# Side-chain swaps in a minibinder against thiamine diphosphokinase

The target is thiamine diphosphokinase from Rhizobiaceae.

Target sequence: MRMTHSTFTILLGGNLRVTDRLRETIAGSRFIAADSGMRHASALGVKPELWVGDFDSSDAALIAQFPQVARQAFPPAKNETDGEIATAEAIERGATRLILAGALGGERSDHALQHLFHAMSLAERDLDILLTSGDEEAVPLLPGTRTLDLPKGSLFSVIGFSDLEGLDIIGARYPLDNFSLPFGSSRTVSNVAEGRVEFHLRKGRAMILARPHDFTGA

Starting binder: NNVNFFGMTDEGMRRAYERFLAQLRAMIAQAAADVKRDDSEENRAMLRFLQSLYSQIARSFRQWRRERQ

Predicted structure:
């Protein structure tokens, strides 16, 4: 018996541009929507298996549009986002990879920095995490090796969430070898992908922020 | 004693937003200097990328603050 790969895409309230890359990224995913993130389901052509939220009066039109999607209501909470609750449910349902779509800002409740911290904590639990707006992506970088499959010409930056030691970047225009970045430094690590990029980190926590090259809207 | 599920107080989260935005401002300043030195489409695209990230996080911070008042 083959182990079931279980990718969940969490639809969140931030902006989400539907691109060919996004469609490839979420292909084969199961879907859970959080609050206003349900609004992305139509453009993606998906039907989430669950919708979590407080379902107040501001949701009335969206509720009417998706009456067949199972809803999990909860009272408003001051400390956590619907996305954190939706992610916990996906993990309960066996998620091994999580795609947080609509996680990088927007006009609706997006909690962008909270999503970055959330993704980092999930990655520390050995979950495979990607945040995306369609145009932009964020991926946690922890000690070890990680590859990103980025089109040549894609822009990216590495932002430290701690001191970084032993950062290697291979397959980018400005390769790094055993680079150190003190936390709080004004130094930046911005780069251009030459295709697939390999990252190695010996110590620390960082976020890779990328803008994949978009030949359709560049 | 309000902490989020990361164990951060509102004050801790506010400082995290401020630090992250300050880091993005420094990255934008460098990208702007790069455009001035070599006005290429690639350098302009990097500047726009970083500016977009800053705008998204800054909007998120304003929203977060309103929810805490």
């Amino acid at each position: 018996m083959r182990m079931t790969h279980s990718t969940f895409t969490i639809l969140l309230g931030g902006n989400l541009r539907v691109t060919d890359r996004l469609r490839e990224t979420i292909a084969g995913s199961r879907f859970i929507a959080a609050d206003s993130g349900m609004r992305h389901a139509s453009a993606l052509g998906v039907k989430p298996e669950l919708w979590v939220g407080d379902f107040d009066s501001s949701d009335a039109a969206l509720i009417a549009q998706f009456p067949q999607v199972a809803r999990q209501a909860f009272p408003p909470a001051k400390n956590e986002t619907d996305g954190e609750i939706a992610t916990a449910e996906a993990i309960e349902r066996g998620a091994t990879r999580l795609i947080l779509a609509g996680a990088l800002g927007g006009e609706r409740s997006d909690h962008a920095l909270q999503h970055l911290f959330h993704a980092m904590s999930l990655a520390e639990r050995d979950l495979d995490i990607l945040l995306t707006s369609g145009d932009e992506e964020a991926v946690p970088l922890l000690p070890g090796t990680r590859t990103l499959d980025l089109p040549k010409g894609s822009l990216f930056s590495v932002i430290g969430f701690s001191d970084l030691e032993g950062l290697d970047i291979i397959g980018a225009r400005y390769p790094l070898d055993n680079f150190s970045l003190p936390f709080g430094s004004s130094r930046t690590v911005s780069n251009v992908a030459e295709g697939r990029v390999e990252f190695h980190l010996r110590k620390g926590r960082a976020m890779i922020l990328a803008r994949p090259h978009d030949f359709t809207g560049a | 004693n309000n902490v989020n599920f990361f164990g951060m107080t509102d004050e801790g989260m506010r400082r995290a937003y401020e630090r992250f935005l300050a880091q993005l401002r420094a990255m934008i300043a460098q990208a702007a200097a790069d455009v001035k030195r070599d006005d290429s489409e690639e350098n302009r695209a990097m500047l726009r990328f970083l500016q977009s990230l800053y705008s998204q996080i800054a909007r998120s911070f304003r929203q977060w603050r309103r929810e805490r008042q």

None of these binders has been made or assayed; structures and binding effects alike are predictions.

## Round 1: p.Phe49Trp

Phe49, on the binder's second helix, lies against target Glu136, Leu155, Phe156, Leu209, Ala210 and Arg211. Tryptophan scores above it, and this variant becomes the incumbent. Trp49 keeps those neighbours and hydrogen-bonds to Glu136, while binder Ser52 loses its own bond there. The indole probably suits a greasy patch with an acidic rim, offering both a broad face and an NH donor.

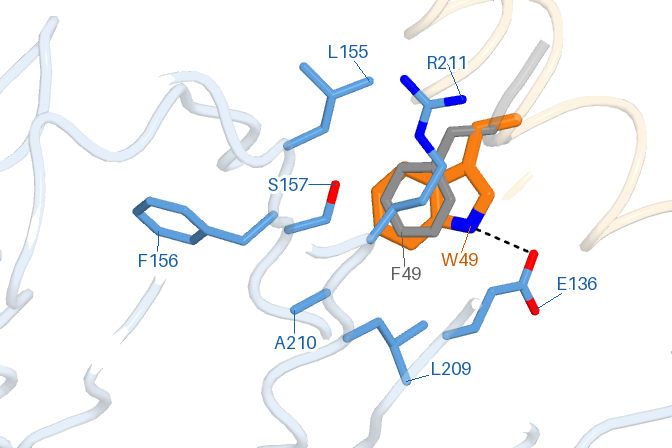
The p.Phe49Trp swap, old side chain gray and new orange, with target residues including Glu136, Leu155 and Leu209 in blue. In every panel, a dashed line is a polar contact in that particular model; some don't hold up in repeat predictions, and the text doesn't count them.

## Round 2: p.Met46Lys/p.Gln56Ser

On the same helix, Met46 rests on target Leu155, Ser190 and Asn191, while Gln56 grazes Glu136 and the loop around Gly105. The pair scores far below the incumbent. No reliable pose emerges, so there are no new contacts to read. A charge beside Leu155 could be costly, but the two swaps cannot be separated.

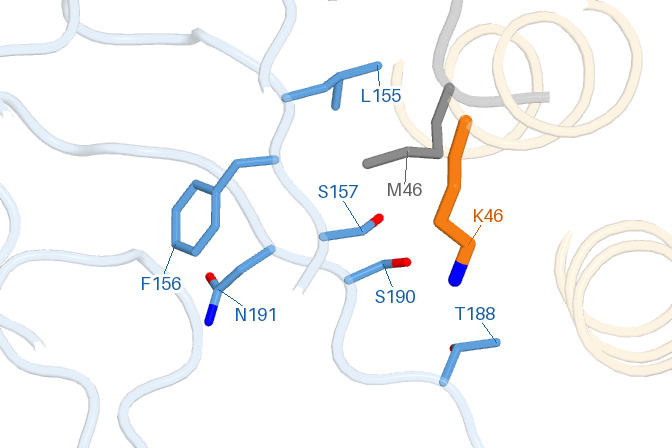
The p.Met46Lys site, with target Leu155, Ser190 and Asn191.

## Round 3: p.Trp49Leu

Binder Trp49 covers the target's strands and bonds to Glu136. With leucine, the design is predicted to bind far worse. Leu49 still reaches target Leu155, Leu209 and Arg211 but loses Glu136, Phe156 and Ala210. Hydrophobicity alone is apparently not enough here.

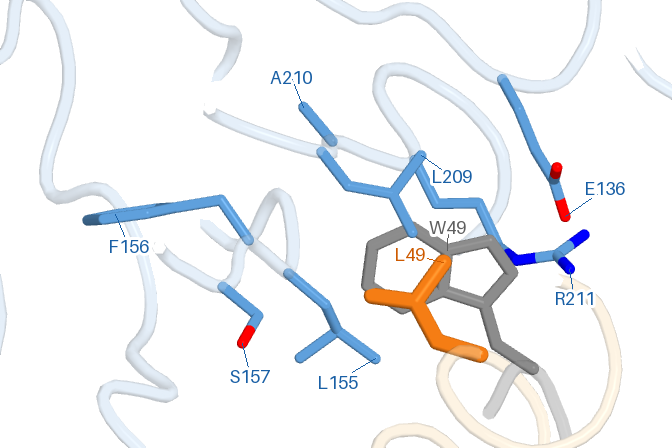
The p.Trp49Leu swap among target Glu136, Phe156 and Leu209.

## Round 4: p.Gln56Arg

Binder Gln56 only skims target Glu136 and the Gly105 loop. Arginine brings a predicted gain and is carried forward. It forms a salt bridge with Glu136, bonds to the target's Leu104 backbone and lies along Gly105 and Gly106. Extra reach and positive charge likely turn a loose approach into a specific interaction.

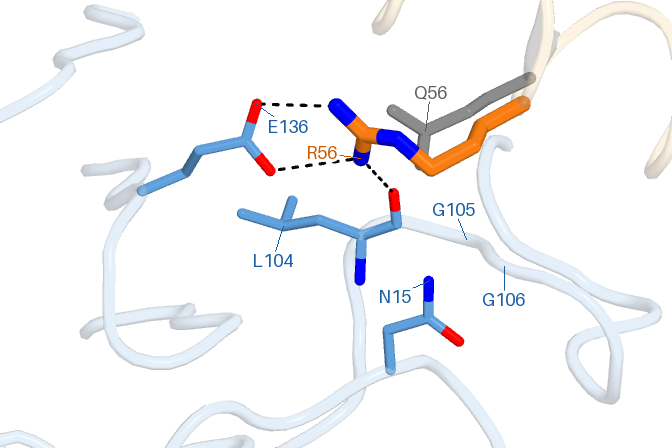
The p.Gln56Arg swap beside target Leu104, Gly105, Gly106 and Glu136.

## Round 5: p.Trp49Phe/p.Arg68Ser

Binder Trp49 spans the target patch around Glu136, whereas Arg68, near the binder's C-terminus, has no stable partner. The predicted loss is large. Phe49 gives up the Glu136 hydrogen bond and the packing against target Leu155 and Phe156, and Ser68 stays unengaged. Round 1 points to the smaller ring as the likelier cause, though Ser68 may contribute.

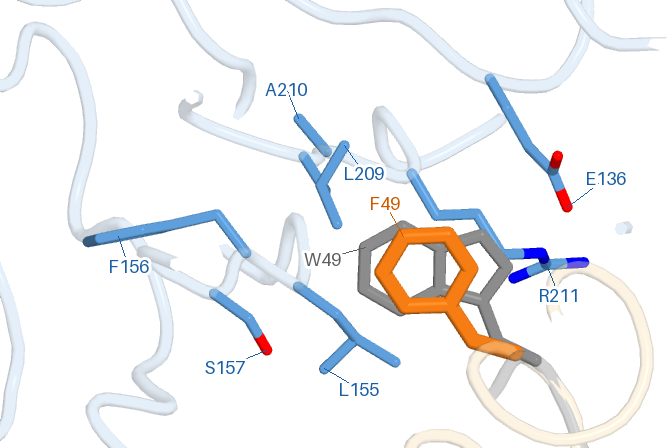
The p.Trp49Phe swap with target Glu136, Leu155 and Phe156.

## Round 6: p.Phe5Ser/p.Leu50His

Phe5, in the binder's N-terminal loop, leans on target Glu84, His118 and Ser121; Leu50, on the second helix, brushes target Ser157 and Ser190. The pair is predicted to bind better, and both swaps join the incumbent. Ser5 hydrogen-bonds to Glu84, and His50 to Ser157. Each puts a polar group against polar surface, which plausibly helps, but neither can be credited alone.

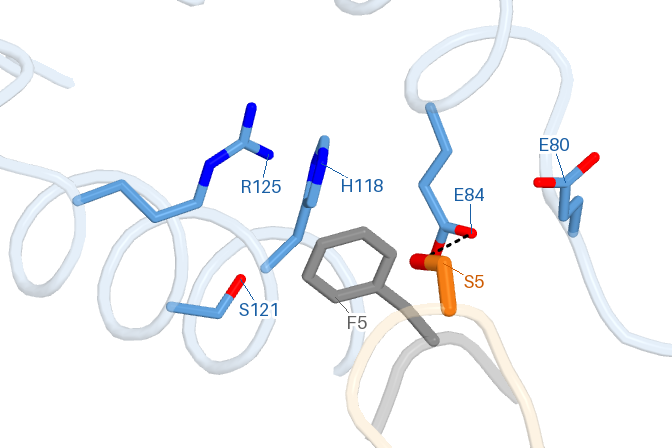
The p.Phe5Ser swap near target Glu84, His118 and Ser121.

## Round 7: p.His50Leu/p.Leu53Ile

Binder His50 bonds to target Ser157, and binder Leu53 hardly reaches target Leu104, Glu136 and Leu209. The variant scores level with the incumbent, which stays. The Ser157 bond disappears and both new residues make only glancing contact. That bond therefore looks dispensable, unless Ile53 compensates.

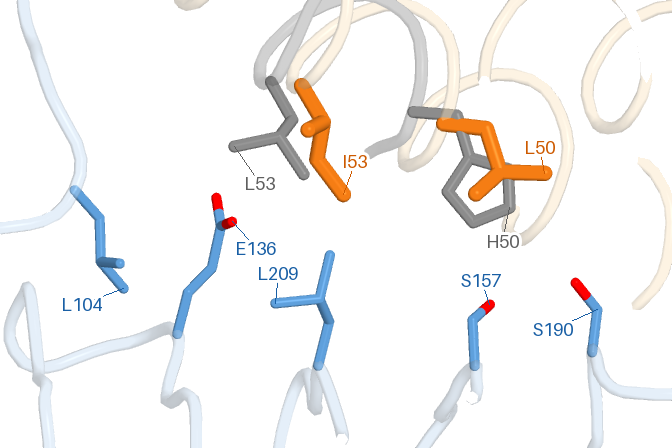
The p.His50Leu/p.Leu53Ile swaps with target Glu136, Ser157 and Leu209.

## Round 8: p.Phe6Trp

Binder loop residue Phe6 sits on the target helix bearing Gln114, Phe117 and His118. Predicted binding is essentially unchanged, so phenylalanine remains. Trp6 keeps these contacts and adds target Glu84, suggesting that the smaller ring already covers the useful surface.

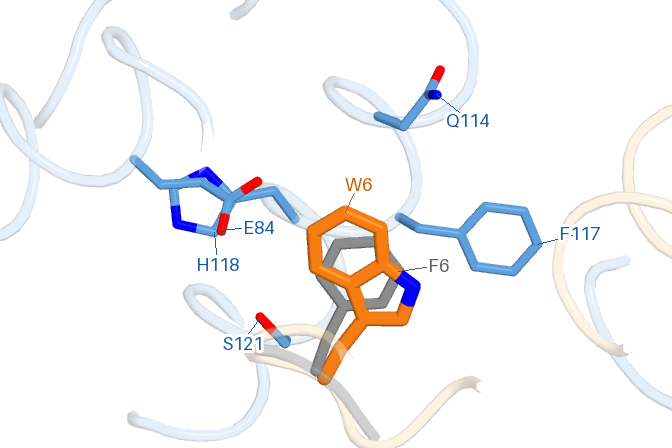
The p.Phe6Trp swap against target Glu84, Phe117 and His118.

## Round 9: p.Phe20Met/p.Gln30Lys

On the binder's first helix, Phe20 nestles among target Leu113, Leu116, Ile159 and Phe161, while Gln30 just reaches target Thr188. The result is a tie, and neither swap is kept. Met20 holds all but Leu116, and Lys30 remains peripheral. A flexible hydrophobe seems an adequate substitute for the ring.

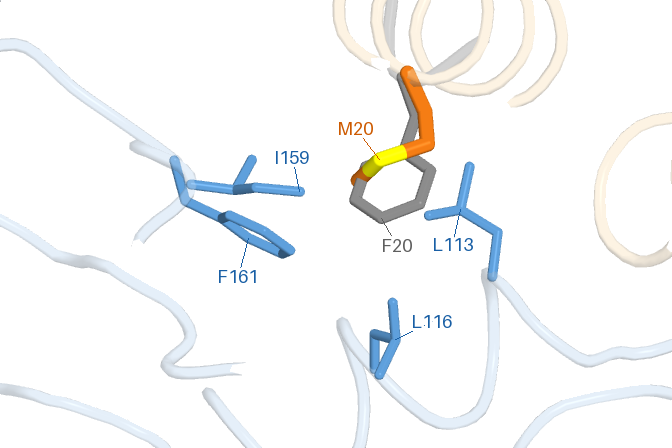
The p.Phe20Met swap among target Leu113, Leu116, Ile159 and Phe161.

## Round 10: p.Phe6Leu/p.Glu67Gln

Binder Phe6 touches target Gln114, Phe117 and His118; Glu67, late in the second helix, hydrogen-bonds to target His111. The pair scores neither above nor below the incumbent. Leu6 retains Phe117 and His118, which may be all the packing needed, while Gln67 lets go of His111.

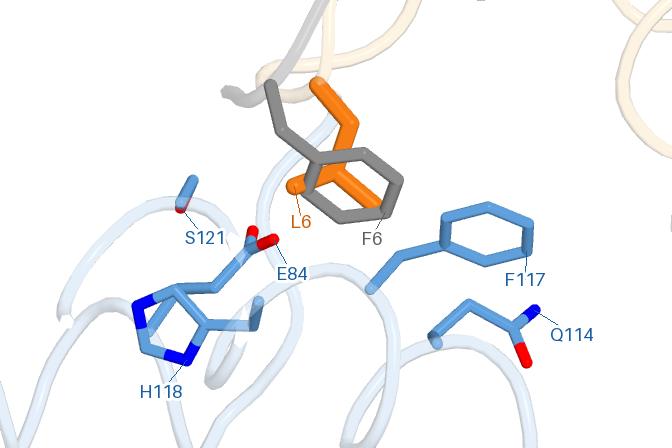
The p.Phe6Leu swap beside target Gln114, Phe117 and His118.

## Round 11: p.Glu67Leu

Binder Glu67, the partner of target His111, now changes alone. There is no appreciable predicted gain or loss. Leu67 makes no lasting contact, so the hydrogen bond at this helix end probably contributes little.

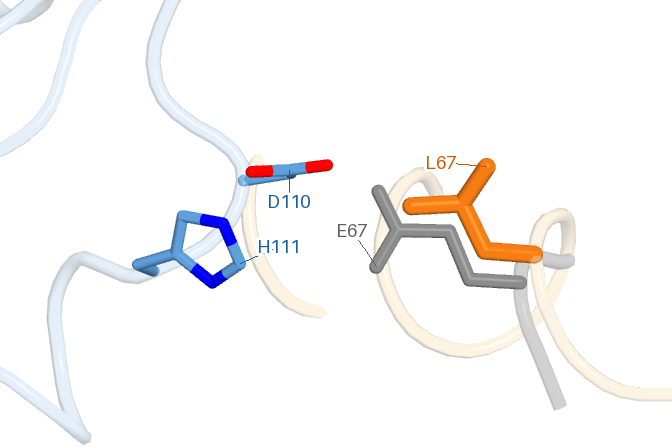
The p.Glu67Leu swap near target Asp110 and His111.

## Round 12: p.Ala45Gln

Ala45, on the binder's second helix, sits at the fringe of target Leu155 and Arg211. Glutamine scores about the same. Despite its length it engages them no more closely, so the added atoms seem to go unused.

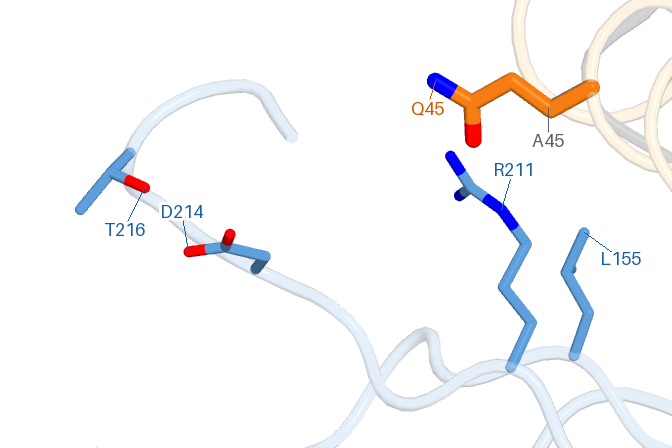
The p.Ala45Gln swap with target Leu155 and Arg211.

## Round 13: p.Ala16Arg/p.Arg19Leu

In the binder's first helix, Ala16 meets target Phe117 and Arg19 meets target Phe183. The variant is predicted to bind about as well as the incumbent. Each replacement keeps its aromatic partner, although binder Ser5 loses its bond to target Glu84. Arginine's aliphatic stem can pack much as a hydrophobe does, which may explain the tolerance.

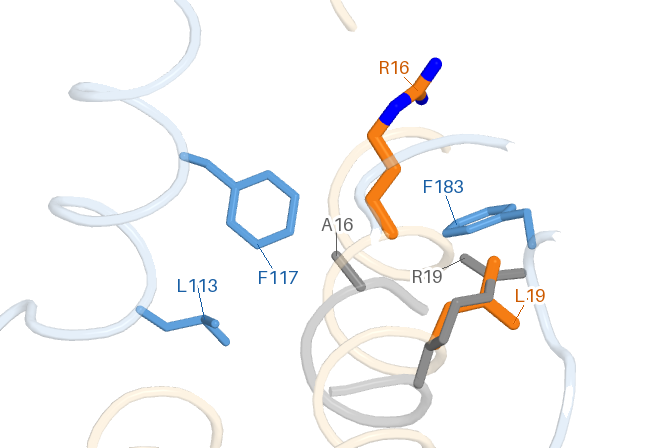
The p.Ala16Arg/p.Arg19Leu swaps against target Phe117 and Phe183.

## Round 14: p.Asn4His

Asn4, in the binder's opening loop, lightly contacts target Asn79. Histidine leaves predicted binding where it was. It hydrogen-bonds to the Asn79 backbone, but a bond between loops may barely repay the cost of displacing water.

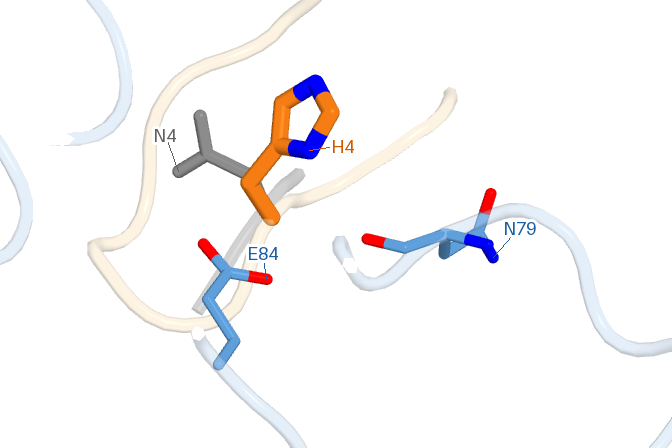
The p.Asn4His swap near target Asn79 and Glu84.

## Round 15: p.Ser5Asn

Binder Ser5 hydrogen-bonds to target Glu84. Asparagine scores on a par with it. Asn5 preserves that bond and also bonds to and rests against target Glu80. Either small polar residue appears to satisfy this acidic spot.

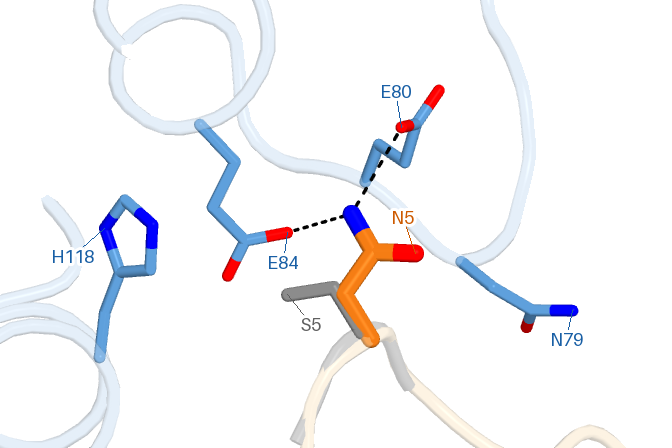
The p.Ser5Asn swap beside target Glu80 and Glu84.

## Round 16: p.Arg68Lys

Binder Arg68 has no persistent contact with the target. The swap is neutral in the prediction. Lys68 finds no partner either, consistent with a conservative change outside the working interface.

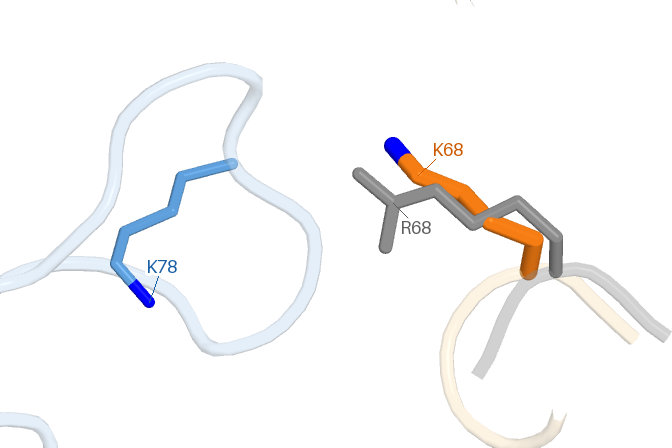
The p.Arg68Lys swap with target Lys78.

## Round 17: p.Met46Tyr/p.Glu67Gly

Binder Met46 lies on target Leu155 and Ser190, and binder Glu67 bonds to target His111. Together the swaps score even with the incumbent. Tyr46 keeps the packing and adds hydrogen bonds to target Ser190 and the Phe156 backbone. Gly67 is disengaged, and binder Arg59 loses its bond to the target's Gly106 backbone. These effects may cancel, or each may be small.

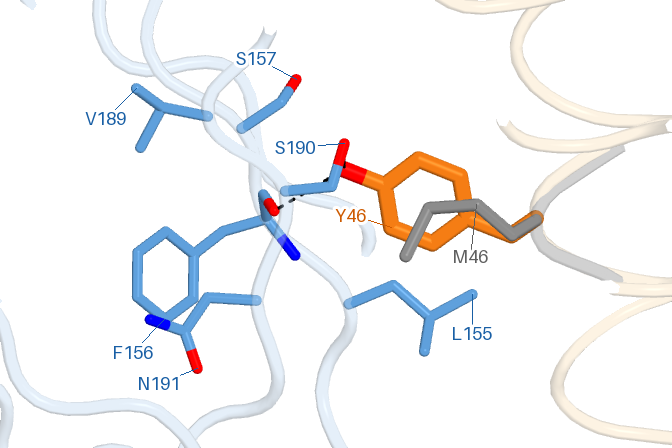
The p.Met46Tyr swap among target Leu155, Phe156 and Ser190.

## Round 18: p.Asn4Tyr/p.Tyr17Leu

Binder Asn4 grazes target Asn79; Tyr17, on the first helix, covers target Leu113 and Gln114 and bonds to the latter. Predicted binding hardly moves, and the incumbent stands. The pose shifts, however: both new residues touch target Phe117, Leu17 keeps Leu113, and binder Ser5 and Phe6 lose contacts. This hydrophobic face seems to accept more than one arrangement.

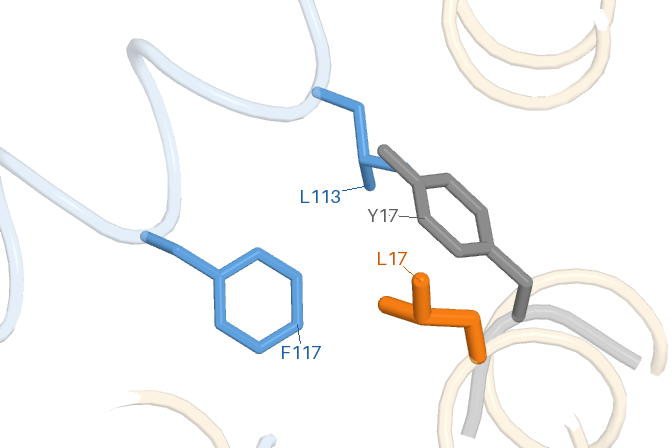
The p.Tyr17Leu swap by target Leu113 and Phe117, with the old binder superposed on the new pose.

## The best design

The incumbent from round 6 is best overall. It carries p.Phe5Ser/p.Phe49Trp/p.Leu50His/p.Gln56Arg and is predicted to bind far better than the start, with a confidently modelled interface.

Final binder: NNVNSFGMTDEGMRRAYERFLAQLRAMIAQAAADVKRDDSEENRAMLRWHQSLYSRIARSFRQWRRERQ

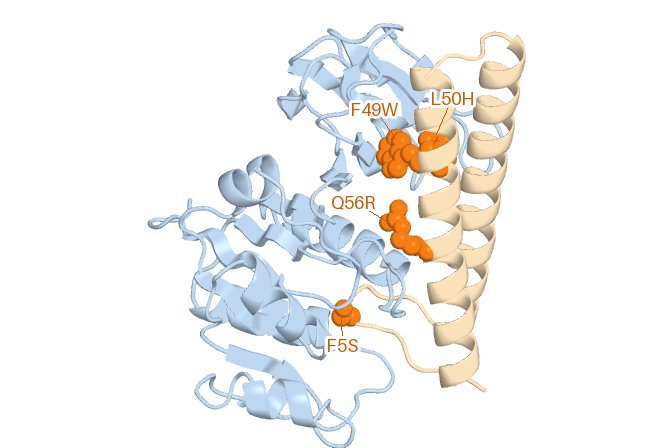
The final complex, target pale blue and binder pale orange, with side chains that differ from the start as orange spheres.

## What this target wants

The predictions most clearly favor tryptophan at binder position 49 and arginine at 56. Both engage target Glu136, one while covering the neighbouring strands and the other while reaching the Gly105 loop. Polar residues at binder positions 5 and 50 are favored as a pair, with serine or asparagine serving at 5 and weaker evidence that 50 needs histidine.

Binder positions 6, 17, 20 and 46 supply hydrophobic packing, and both aromatic and aliphatic side chains appear acceptable there. Binder Met13, Met27 and the salt bridge from Glu42 to target Arg173 also belong to the modelled interface, but are never varied. The swaps tried at binder positions 4, 45, 67 and 68 offer no predicted gain.

The predictions argue against shrinking Trp49 and against combining lysine at 46 with serine at 56. They also caution against assuming that an extra hydrogen bond at the periphery improves a design.